# Minibinder mutants against Regulator of ribonuclease activity B

The target was Regulator of ribonuclease activity B: MKDQIILAQQDTNAIIQELLEDGSDPHALYIIEHHVSSQDFDKLEKIAVEAYKLGYEATDPDEDVDDAGNVVIGFDIIAESPLNAELINAQIAEILTLTVQFGVNYDGWGTYFEDGSDDDFDEVELMETLH

Starting binder: SRAEALERRVKAFFRFADRQRALGRSGSAVGRKYRRLFLRALAQGNVELARRMYRFVAARYPGAAEEVYRRYPEVLN

In silico complex, binder last:
Amino acid sequence: MKDQIILAQQDTNAIIQELLEDGSDPHALYIIEHHVSSQDFDKLEKIAVEAYKLGYEATDPDEDVDDAGNVVIGFDIIAESPLNAELINAQIAEILTLTVQFGVNYDGWGTYFEDGSDDDFDEVELMETLH
Amino acid sequence: SRAEALERRVKAFFRFADRQRALGRSGSAVGRKYRRLFLRALAQGNVELARRMYRFVAARYPGAAEEVYRRYPEVLN
């Protein structure tokens, strides 16, 4: 478990630096999307409930088909935070622990580019459709 | 501008997708992000950006590319 967490956290600083170098506003709050997936929808429902109890939101699930033809279902566990490595790494540790507990895939995290003046379509609208 | 913001989001998406692939992760998040950004490009009338994303995803995640191609074949010929 701890080795998996360290590996999942190893790229956080590089990802933040890339976003800042591309012009992301370092003072903004971002919608941080932690991606999870499984072939088993029931496992995804359970992890979403536990994530909600921890204060996260979750997006609607989407179906996809992997290269082997298997149905893969995924959604995002949503946090709102600044581009801060300590905070994002804490989220990764918490969510990865849940993914291992429930046997689902952790597929990394990302956020939208934010330069302080552009398109403001955001995860708030997406979260509203979950309810 | 909205057009410039989308170009930057697509650039970030390409980096995200390459990183997931290097880590051996599933393509589910890539497929979801691709579909959302592809439709956004079409809504802005930016067919060239949509085709660029298709070529990128098709080379790396053919299942995700095929799903979108099935829905929008006329754009991606």

All structures and binding outcomes described here were computed by a model, and none was measured.

## Scattered sites along the binder

The R19->W mutant of the binder was predicted to lose affinity relative to the starting sequence, which served as the first working design. The mutation replaced a positive charge on helix 1 with a bulky aromatic ring. Neither version could be placed reliably on the target, so contacts could not explain the loss.

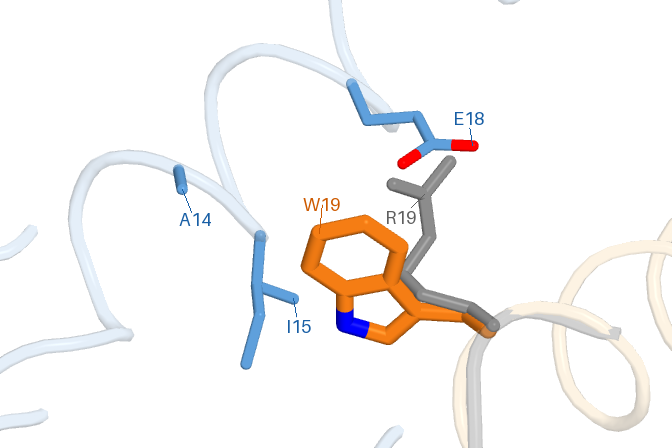
R19->W near target A14, I15 and E18, with the old binder laid onto the new pose, the old side chain gray, the new one orange and target residues blue. Here and below, any dashes link polar atoms that lie close in one sampled model; the discussion ignores those that don't recur across predictions.

With E67->H introduced into the binder, binding was expected to stay about the same. The histidine, on helix 4, rested against target V65, whereas the working design had no dependable pose. That contact brought no clear advantage, and the glutamate stayed.

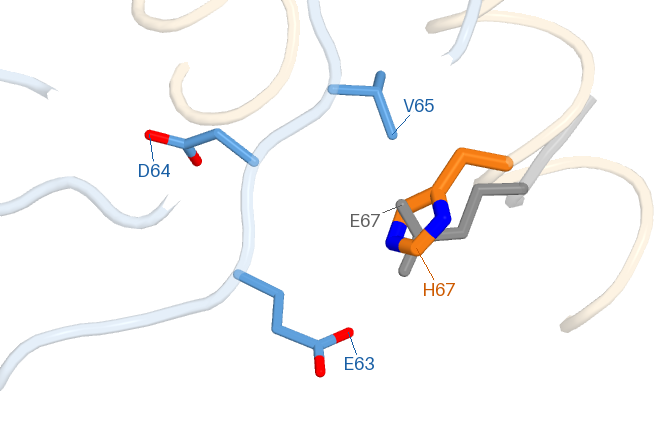
E67->H with target E63, D64 and V65.

S1->N was tried next, and modelled binding held steady. One small polar residue replaced another at the binder's N-terminus, and the placement on the target was uncertain with either.

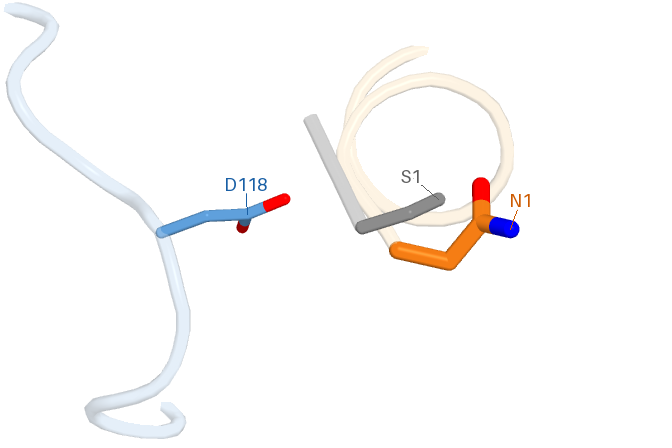
S1->N with target D118.

The R40->K mutant kept its predicted affinity. Lysine preserved the positive charge on binder helix 2 and lay against target V124, but the working design offered no trustworthy arginine contacts for comparison.

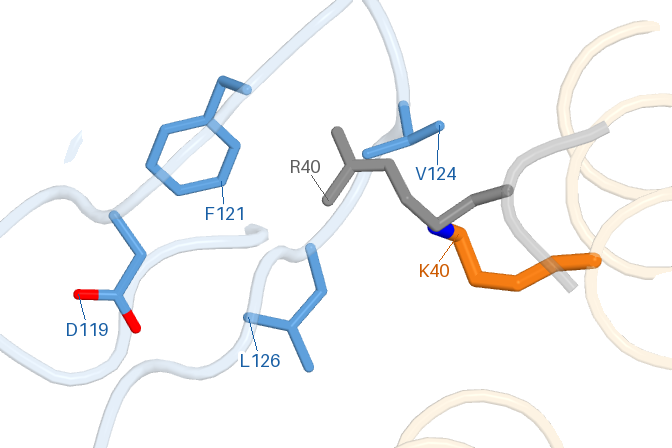
R40->K with target D119, F121, V124 and L126.

When L23->M was introduced, computed binding stayed about the same. Both side chains at this helix 1 position were hydrophobic and similar in size, and neither gave a well-defined complex.

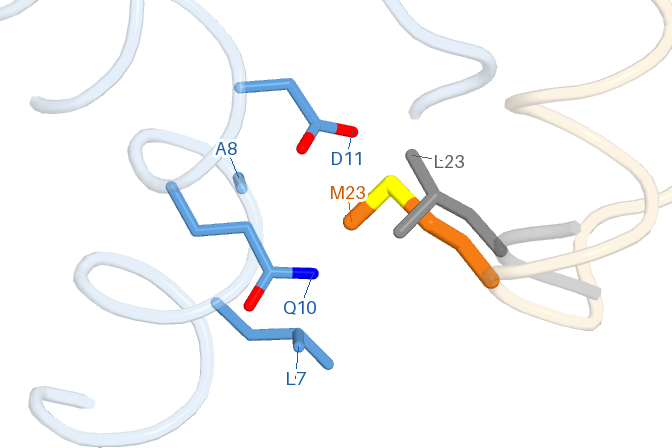
L23->M with target L7, A8, Q10 and D11.

A29->V was tried, and binding was essentially unchanged in the model. Valine added branched bulk to binder helix 2 without settling how the binder sat on the target.

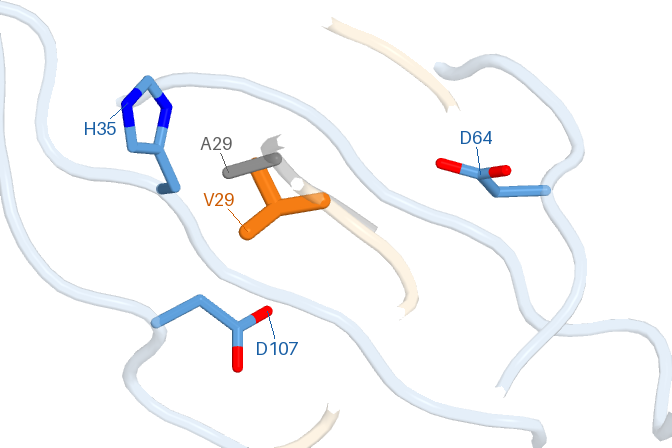
A29->V with target H35, D64 and D107.

The A64->V mutant was also predicted to keep its affinity. The same substitution, now on helix 4, again left the pose unresolved. None of these mutations was carried forward.

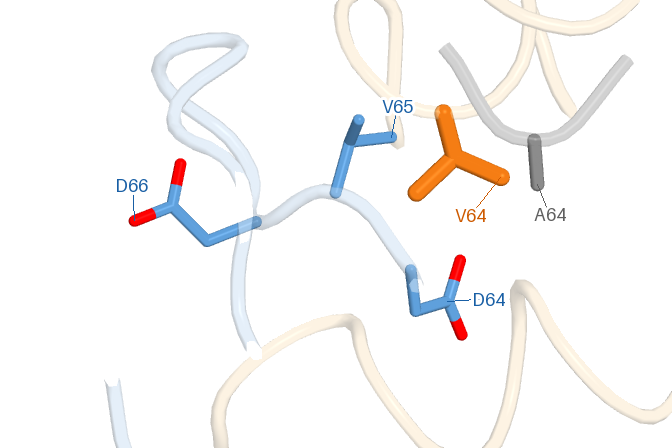
A64->V with target D64, V65 and D66.

## The later turns of helix 1

With R19->A in the binder, binding was predicted to weaken. Alanine removed both the charge and the reach of arginine, although the complex was too uncertain to show which contacts, if any, were lost.

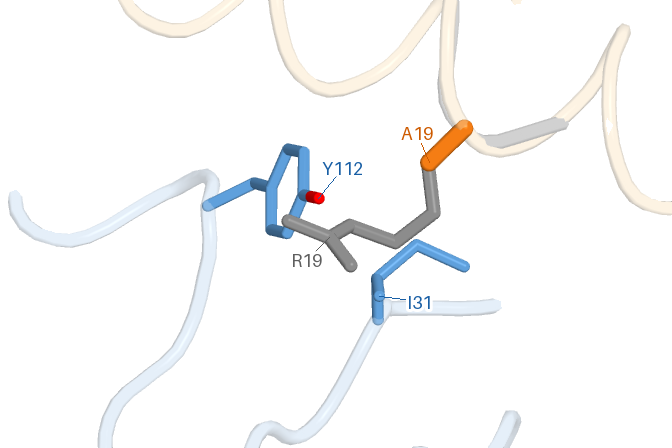
R19->A with target I31 and Y112, the old binder laid onto the new pose.

R19->M was tried, and modelled binding dropped, again without a reliable pose. Methionine offered much of arginine's length but no charge. Since aromatic, small and flexible neutral residues all fared worse, the positive charge probably mattered against this acidic target. Binder R19 stayed.

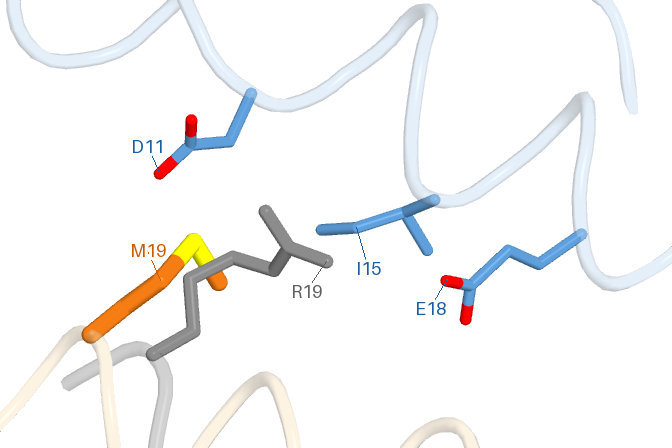
R19->M with target D11, I15 and E18.

The Q20->H mutant lost predicted affinity and was set aside. A ring with different hydrogen-bonding geometry replaced the flexible amide, but neither complex was defined well enough to establish a cause.

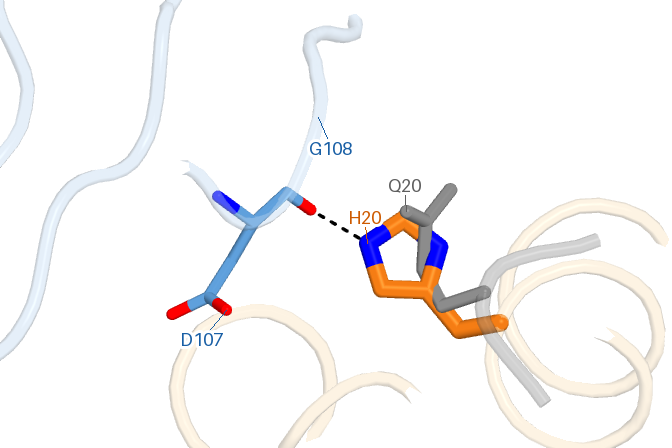
Q20->H with target D107 and G108.

## The early turns of helix 1

When A5->L was introduced, binding was predicted to improve. The binder had lacked a dependable pose with alanine, whereas the leucine packed against target F113. A larger hydrophobic side chain plausibly reached the aromatic ring and helped anchor this end of the helix. This mutant became the working design.

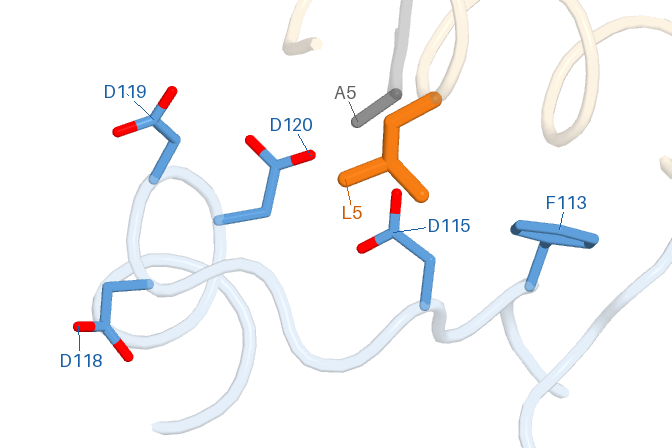
A5->L with target F113, D115, D118, D119 and D120.

R8->K was tried on that background, and computed binding rose. Like the arginine, the lysine hydrogen-bonded to the backbone of target D22 and lay against target F113. Elsewhere, binder Y61 lost its contact with target D67. These contacts did not explain the gain. K8 joined L5 in the working design.

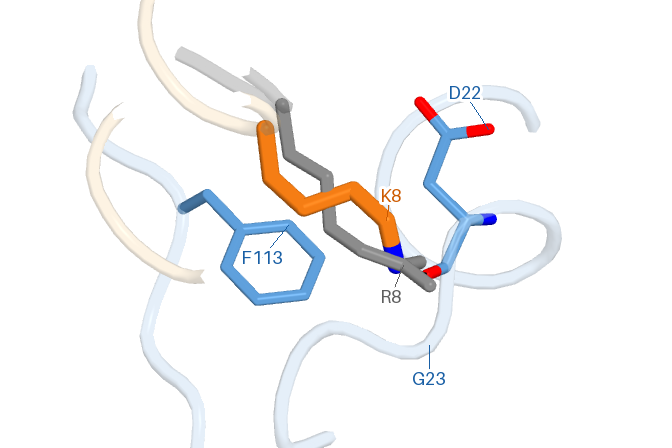
R8->K with target D22, G23 and F113.

## The start of helix 2

The G27->P mutant gained predicted affinity. Glycine had made no lasting contact with the target, while proline packed against target D66. Binder Q20 also gained a hydrogen bond to the backbone of target D107, and binder F16 lost its packing with target W109. Proline restricts the backbone and often suits the first turn of a helix, so it may have steadied this segment as well as adding contact surface. The mutation was kept.

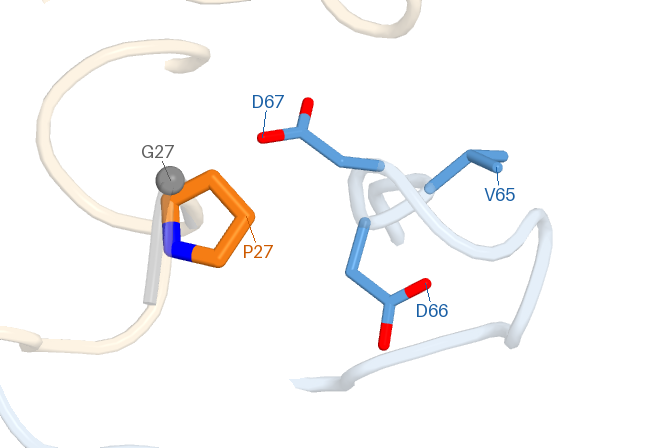
G27->P with target V65, D66 and D67.

## The face of helix 1 beside target F113

With A12->H introduced, binding was expected to improve. Alanine had only grazed target L19. Histidine fitted against target E18, L19, D22 and F113 and hydrogen-bonded to D22, suggesting that its polar ring filled a space with both hydrophobic and acidic walls.

Other contacts shifted too. Binder S26 gained a hydrogen bond to target D107. Binder R32 gained a salt bridge with target D62 and traded packing on target G74 for a hydrogen bond to its backbone. Binder R15 lost its packing on target E18 and its salt bridge with target D22. H12 was added to the working design.

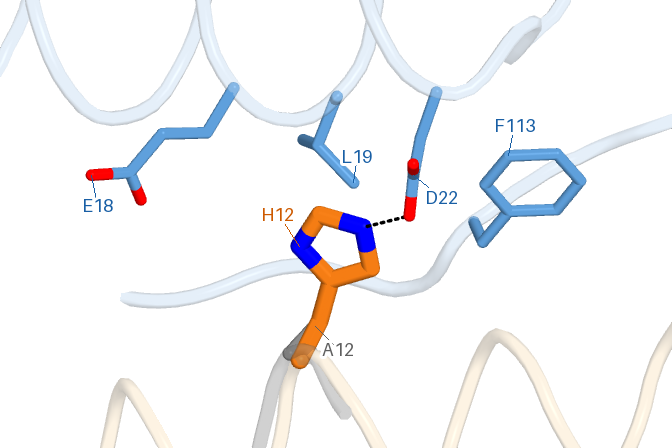
A12->H with target E18, L19, D22 and F113.

L5->M was tried, and modelled binding held steady. Methionine kept leucine's contacts with target F113 and E114 and touched D119 in place of D115, while binder H12 lost its packing against target D22 and F113. Either hydrophobic side chain seemed able to cover the aromatic ring, and the working design retained leucine.

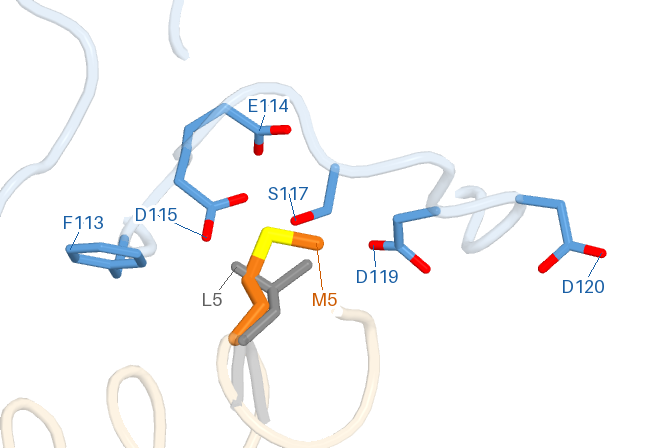
L5->M with target F113, E114, D115 and D119.

The R9->Y mutant suffered a large loss of predicted affinity. Arginine had packed against target Y112 and F113, hydrogen-bonded to the F113 backbone and formed a salt bridge with target E114. Tyrosine kept only the packing, which suggested that the polar interactions were what made arginine valuable. Binder L5 also lost packing on target D115, as did binder K11 and H12 on target D22. New packing between binder R32 and target G74, and packing and a salt bridge between binder R15 and target E18, did not compensate. The mutation was dropped.

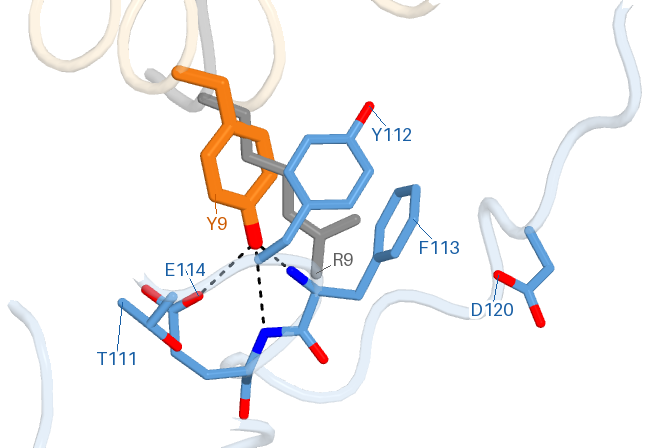
R9->Y with target Y112, F113 and E114.

When R9->I was introduced, predicted binding weakened sharply, and the binder could no longer be placed reliably. The short, branched side chain could supply neither arginine's hydrogen bond nor its salt bridge. Together with the tyrosine result, this implied that hydrophobic bulk was not enough here, and R9 stayed.

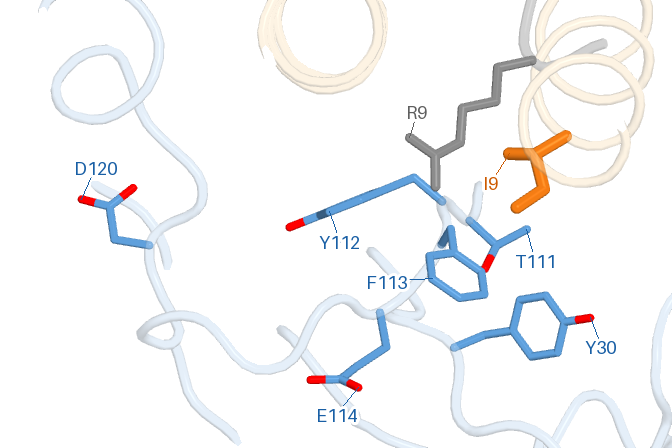
R9->I with target Y112, F113 and E114.

## The whole interface

The best design carried A5->L, R8->K, G27->P and A12->H. It had a confidently modelled interface and was predicted to bind far better than the starting binder.

Final binder: SRAELLEKRVKHFFRFADRQRALGRSPSAVGRKYRRLFLRALAQGNVELARRMYRFVAARYPGAAEEVYRRYPEVLN

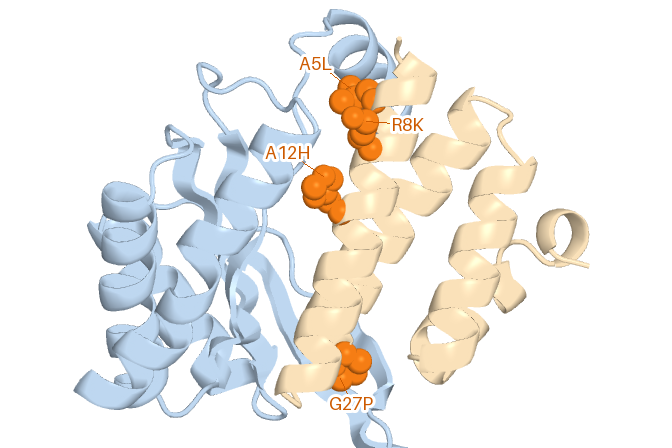
The whole final complex, with the target pale blue, the binder pale orange and the side chains that differ from the start as orange spheres.

Around target F113, the predictions favored a mix of packing and polar contacts from binder helix 1. Position 5 suited a sizeable hydrophobic residue, leucine or methionine, and position 8 did better with lysine than arginine. Position 9 called for arginine, which engaged target Y112, F113 and E114. Histidine at position 12 linked target F113 to the target helix bearing E18, L19 and D22.

Elsewhere, the favored design met the target's acidic surface with basic and polar side chains. Binder R19 formed salt bridges with target D11 and E18 in the final model, and binder Q20 bonded to the backbone of target D107, which may explain why their earlier replacements fared worse. Proline was favored over glycine at binder position 27. Beyond it, binder R32, K33, R35 and R36 formed salt bridges across the patch of target E33, D62, D64 and D76, although no mutant tested those binder positions.

The predictions argued against neutral replacements for binder R19, histidine at position 20 and, above all, trading R9 for an aromatic or aliphatic residue. They favored enlarging small side chains at positions 5, 12 and 27 while keeping the positive charges that faced the target's acids.